The target was the regulatory protein Spx from Lactococcus: MSIHETERTVGEALIKVYYRKPCTASQKANSWFQNYGIEAKYVRIEKISETDLLEILSLSEGGFSEITKKSRTSSKKTLKALMGLNALTFKEALSFVTEHPECLITPIIIGKNKMLVGYNEVEMRKFIPRYLRD

The starting design was a 71-residue minibinder: SEERRRRLREVLRALAADANFQRAFGAFKRSRSAADPKAVRYYAMIFSIENDVPAILHDDAMRYLAGVFRQ

The site on Spx comprised helical residues such as L54, L57, S58, L59, F64, N86, F90 and K91, together with loop residues S60 to G63, L88 and T89. Binder helix 3 lay against target L54, L57, S58, L59, F90 and K91. The following loop and the start of helix 4 made backbone hydrogen bonds with target F90 and L88. All structures and binding outcomes here are computational estimates, and none has been measured. Each variant was made from the template, the best design up to that point, and compared with it.

The first variant combined R41->E, I49->M and A55->E. Binder R41 had packed on target S58 and hydrogen-bonded to its backbone, I49 had rested on target F90 and K91, and A55 had made the backbone bond to target L88. The variant came out far behind in the prediction, with no reliable binding pose. Glutamate cannot replace arginine as a donor to a backbone carbonyl, and a charge at 55 may suit its nonpolar surroundings poorly, but the three effects could not be separated.

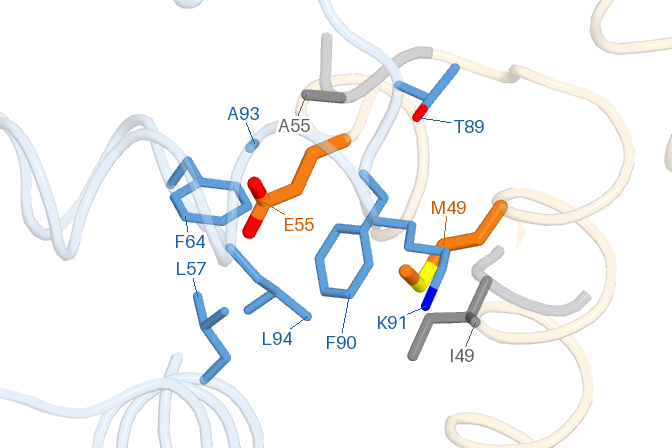
A55->E and I49->M, overlaid on the earlier pose near target F64, F90, K91 and L94, with old side chains gray, new ones orange and target residues blue. In every panel, a dashed line is a polar contact in that particular model; only those that persist from model to model count as bonds in the text.

S48->I replaced a small polar binder residue that lay against target F90. This substitution alone was expected to reduce affinity sharply, and the binder could no longer be placed with confidence. Isoleucine branches close to the backbone and may have fitted awkwardly between the helix and the ring.

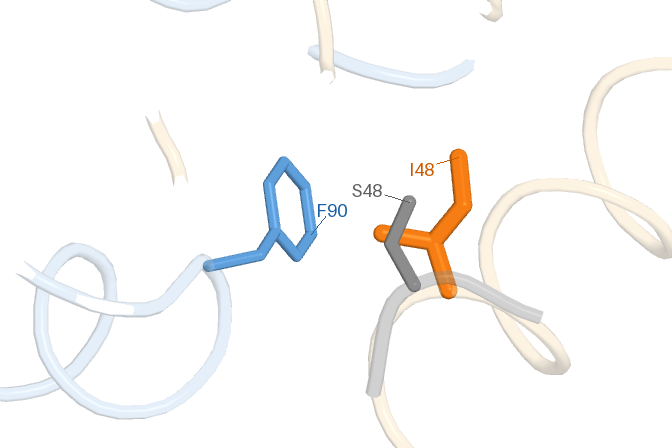
S48->I beside target F90.

V53->A was paired with D59->L. The backbone of binder V53 had bonded to that of target F90, while D59 had touched target G62. The pair was computed to be strongly unfavorable and left the pose uncertain. Alanine keeps the same backbone groups but might support the loop less well, and leucine cannot accept hydrogen bonds from the target backbone as aspartate can.

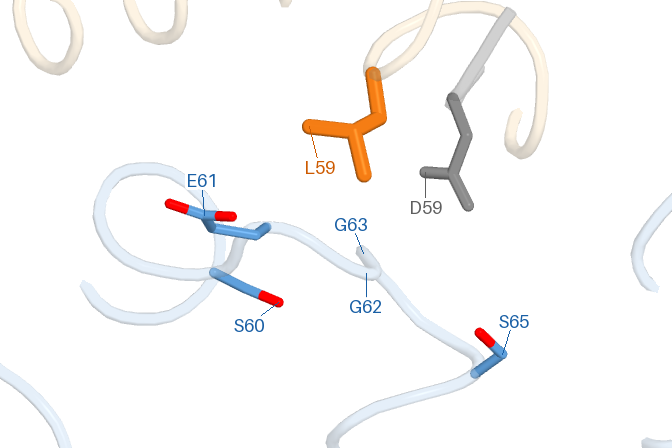
D59->L near target S60, E61, G62, G63 and S65.

M45->F, I49->E and M62->W came next. Binder M45 had nestled among target L54, L57, S58 and F90, I49 had covered target F90 and K91, and M62 had only grazed target S60, E61 and G63. Predicted binding fell steeply, and no dependable complex emerged. The rings may have crowded the interface, or the glutamate may have been costly against nonpolar surface.

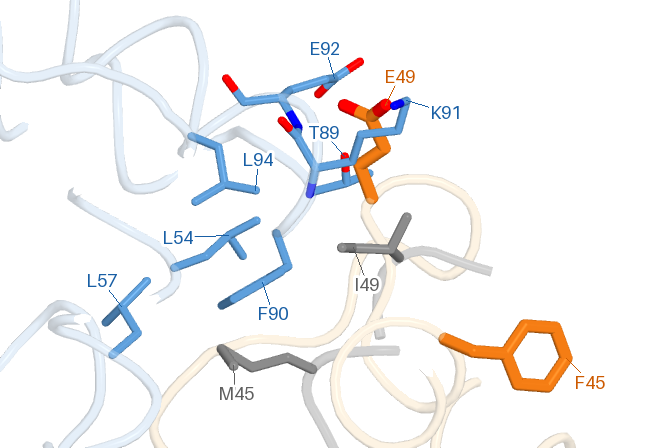
M45->F and I49->E, overlaid on the earlier pose near target L54, L57, F90, K91 and L94.

Another variant joined R41->E, at the binder's hydrogen bond to target S58, with M62->A, at its light contact with the target's S60 to G63 loop. It came out behind in the prediction, again without a trustworthy pose. Losing the arginine's hydrogen bond was a plausible cause, although the smaller residue at 62 could also have contributed.

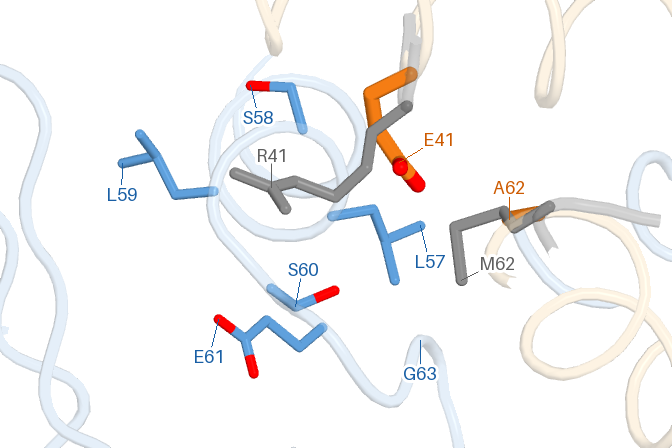
R41->E and M62->A near target S58, L59, S60, E61 and G63.

M45->A, I56->M and M62->F altered the binder residue lying among target L54, L57, S58 and F90, the one on target N86, and the one brushing the target loop. Together they were expected to hurt binding, and the docking was unresolved. Alanine probably left the hydrophobic patch underfilled, though the other substitutions shared the suspicion.

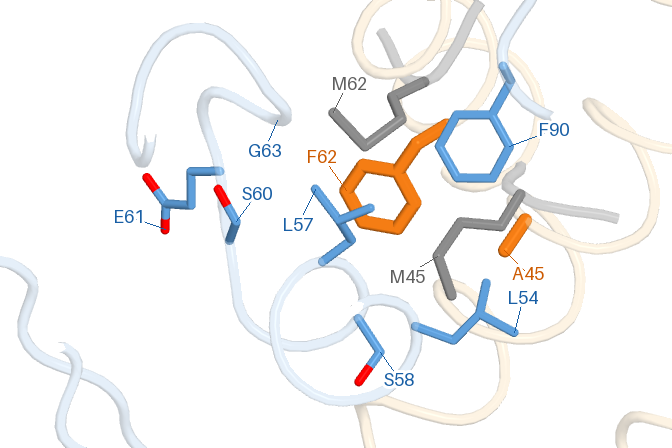
M45->A and M62->F near target L54, L57, F90 and loop residues S60, E61 and G63.

D52->K reversed a binder loop charge that had scarcely reached target T89, and the accompanying I56->A shortened the side chain on target N86. The computed effect was very unfavorable, with no convincing pose. Such modest original contacts did not explain so large a loss.

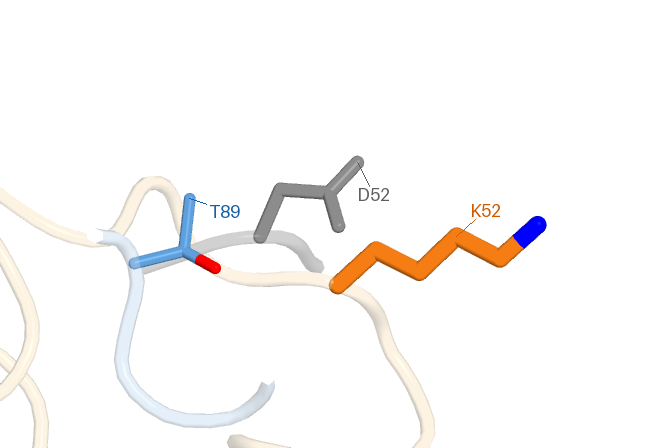
D52->K, overlaid on the earlier pose beside target T89.

M45->L and S48->Y changed neighboring turns of binder helix 3. Both old residues had touched target F90, and M45 had also reached target L54, L57 and S58. This variant finished far behind in the prediction and had no settled placement. Leucine is less adaptable than methionine and tyrosine brings a hydroxyl that needs a partner, so either might have fitted poorly in this template.

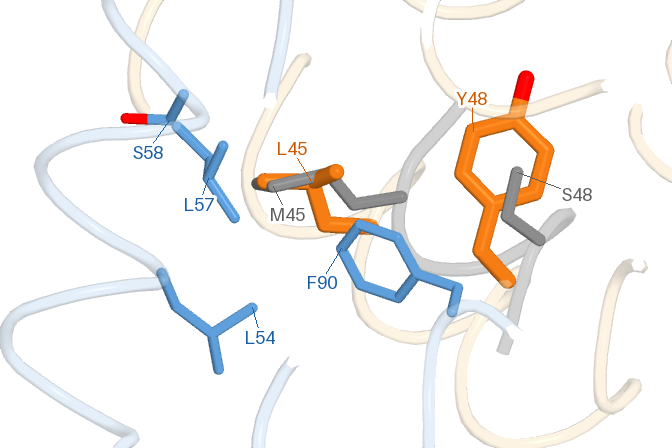
M45->L and S48->Y near target L54, L57, S58 and F90.

H58->A trimmed a helix 4 side chain of the binder that had leaned on target F90. It was expected to enhance affinity greatly, and this variant became the template. Alanine still touched F90, while binder R41 gained a hydrogen bond to the backbone of target S60. Binder D59 now packed on target G63 and bonded to the backbone of target F64. Removing the bulky, polar ring apparently let the binder seat better, with benefits well beyond the substituted position.

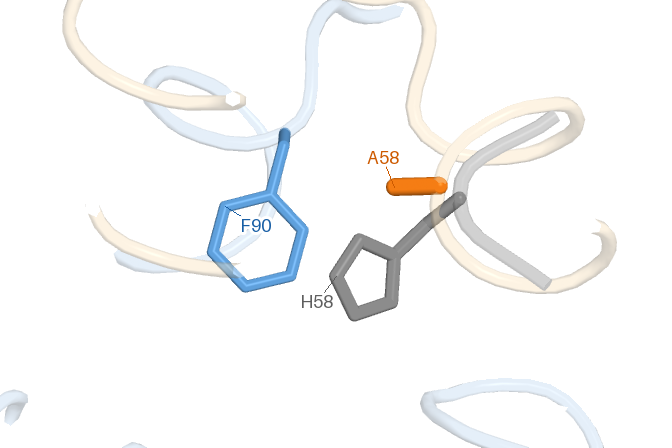
H58->A beside target F90.

M45->L was then tested alone, at the binder's contact with target L54, L57, S58 and F90. The prediction put it far behind the new template, and confidence in the pose was lost. With these neighboring residues, the flexible methionine seemed to fill the space better than a shorter, branched side chain.

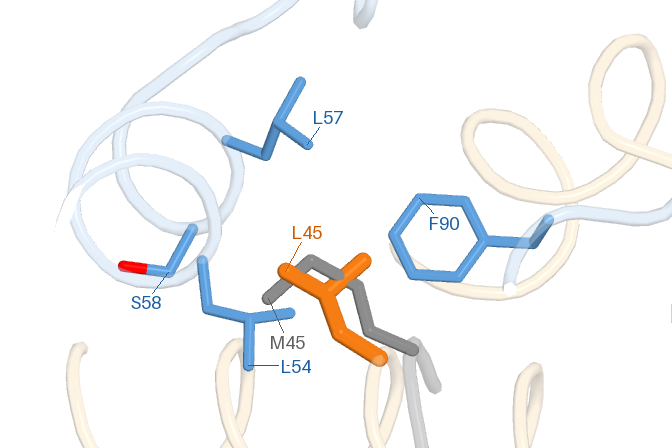
M45->L among target L54, L57, S58 and F90.

S48->I returned alongside I56->T, changing the binder residues on target F90 and N86, respectively. The combination was computed to be unfavorable. I48 packed on target F90, T56 barely reached target N86, and binder R41 lost its bond to the target S60 backbone. Since isoleucine at 48 had also been unfavorable alone, it was the likelier cause, perhaps by nudging helix 3 out of position.

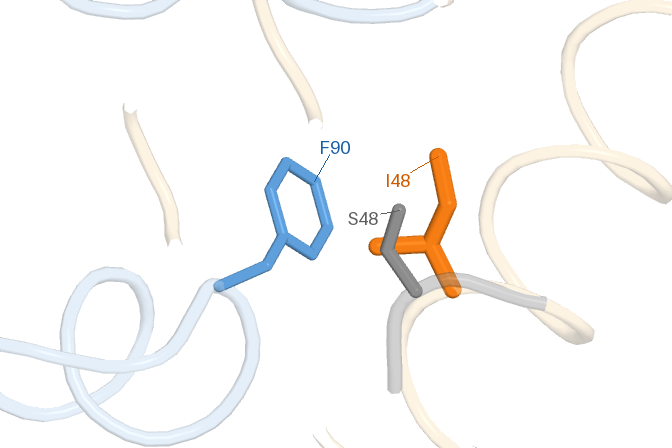
S48->I next to target F90.

Y42->F removed the hydroxyl from a binder residue that had made no consistent contact with the target. It was expected to hurt binding badly, even though F42 now packed on target S58. The contacts offered no explanation, though the hydroxyl may have mattered within the binder itself.

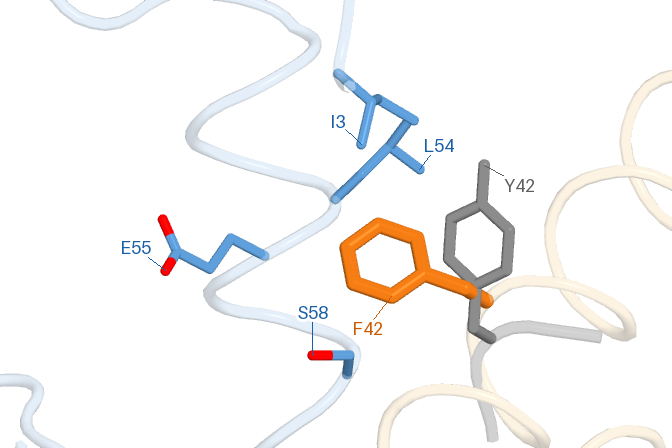
Y42->F near target I3, L54, E55 and S58.

A55->V was combined with I56->T. Binder A55 had contributed its backbone bond to target L88, and I56 had packed on target N86. This variant came out ahead in the prediction and was adopted as the template. V55 kept the backbone bond and packed against target F64, N86, L88, F90 and A93, while T56 only skimmed target N86. Valine filling a largely hydrophobic recess was the likely source of the gain, but it was not tested without the threonine.

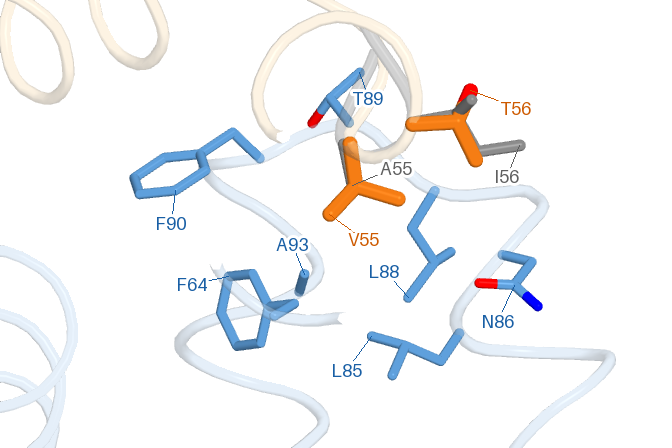
A55->V and I56->T near target F64, L85, N86, L88, F90 and A93.

P54->D and A58->K replaced a binder proline in faint contact with target L88, T89 and F90 and the alanine resting on target F90. A large drop in affinity was predicted. The new residues touched the same partners, and binder R41 and T56 gained contacts with target S60 and N86. However, binder V55 lost its packing on target L88 and A93, and binder I49 left target L94. A long, charged lysine may have undone the close seating that alanine allowed, or losing proline may have loosened the loop.

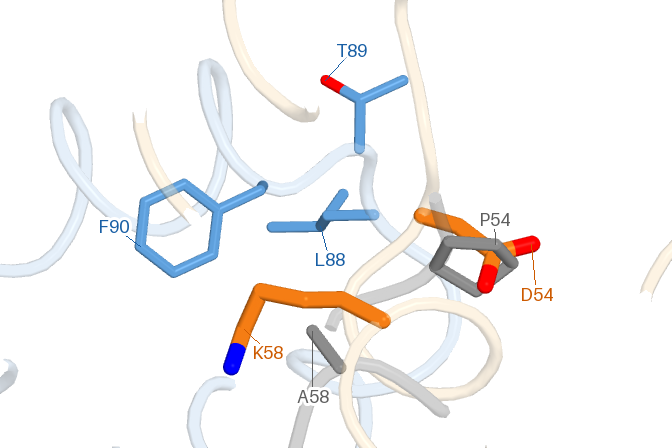
P54->D and A58->K near target L88, T89 and F90.

K38->R and A66->L lay at opposite edges of the interface, where binder K38 had packed on target S58 and L59 and A66 on target E61. The pair was computed to be highly unfavorable. R38 stayed on target L59, formed a salt bridge with target E55, and hydrogen-bonded to target S58 and the K112 backbone, while L66 remained on target E61. Meanwhile, binder R41 lost its packing on target S58 and its bond to target S60, and binder D59 no longer packed on target F64. The new polar contacts at the rim seemed to come at the expense of more useful ones.

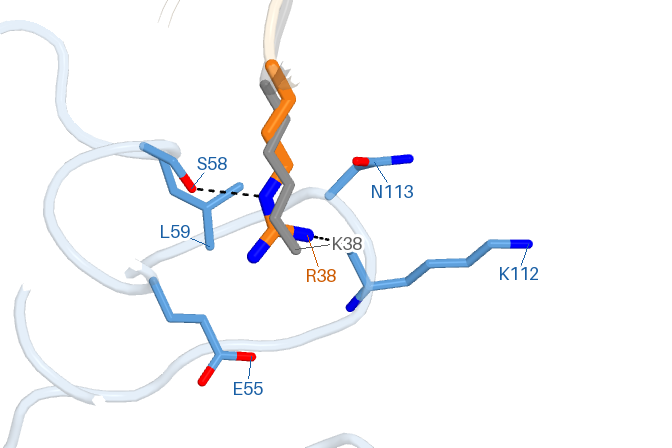
K38->R near target E55, S58, L59, K112 and N113.

Y43->Q, M45->L and S48->F were made together on helix 3. Binder Y43 had lacked a stable target contact, M45 had touched target L54, L57, S58 and F90, and S48 had touched target F90. The set was expected to help and was carried forward. L45 kept methionine's partners, F48 packed on target F90, and Q43 made no lasting contact. Binder R41 gained packing on target S60, while binder R63 lost a bond to the target G62 backbone. Phenylalanine may have given F90 a good nonpolar partner, and the changed surroundings, including V55, may have accommodated the previously unfavorable leucine. No single substitution could be credited.

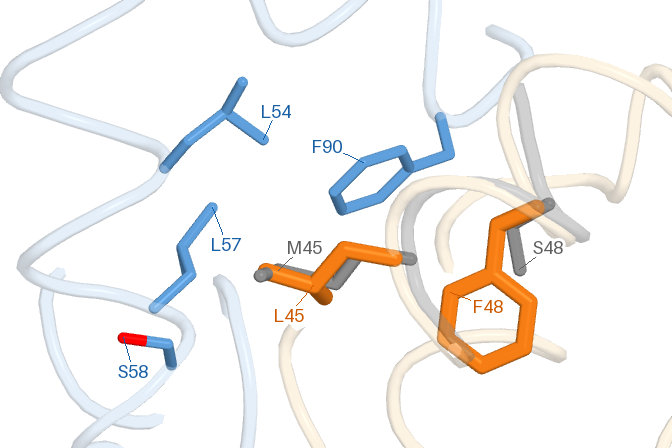
M45->L and S48->F among target L54, L57, S58 and F90.

That variant was the best overall, far ahead of the start in the prediction and with a confidently modelled interface. It carried Y43->Q, M45->L, S48->F, A55->V, I56->T and H58->A: SEERRRRLREVLRALAADANFQRAFGAFKRSRSAADPKAVRYQALIFFIENDVPVTLADDAMRYLAGVFRQ

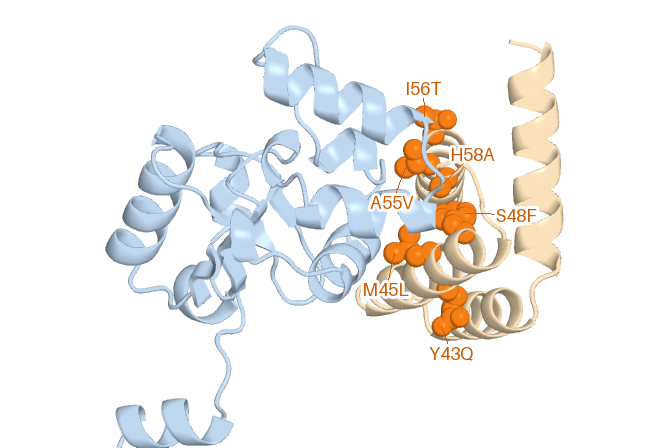
The final complex, with the target pale blue, the binder pale orange and side chains that differ from the start shown as orange spheres.

The predictions favored a snug nonpolar enclosure around target F90, built from binder positions 45, 48, 49, 55 and 58. The clearest preference was for small alanine at 58. Valine suited the recess at 55, and isoleucine at 49 covered target F90, K91 and L94. Leucine at 45 and phenylalanine at 48 were favored only as a set with Q43, in a template already holding V55, T56 and A58.

Around this core, the favored design kept backbone bonds from binder 53 and 55 to target F90 and L88. Binder R41 bonded to the backbone of target S58 and S60, and D59 to that of target F64 and S65, with binder R63 and R70 engaging target S65 and E61 at the edge. The predictions argued against isoleucine at 48, phenylalanine at 42 and leucine at 45 on its own. From combined substitutions only, they also argued against charges at 49, 54, 55 or 58, replacing R41 or D59, and adding rim contacts that displace established ones.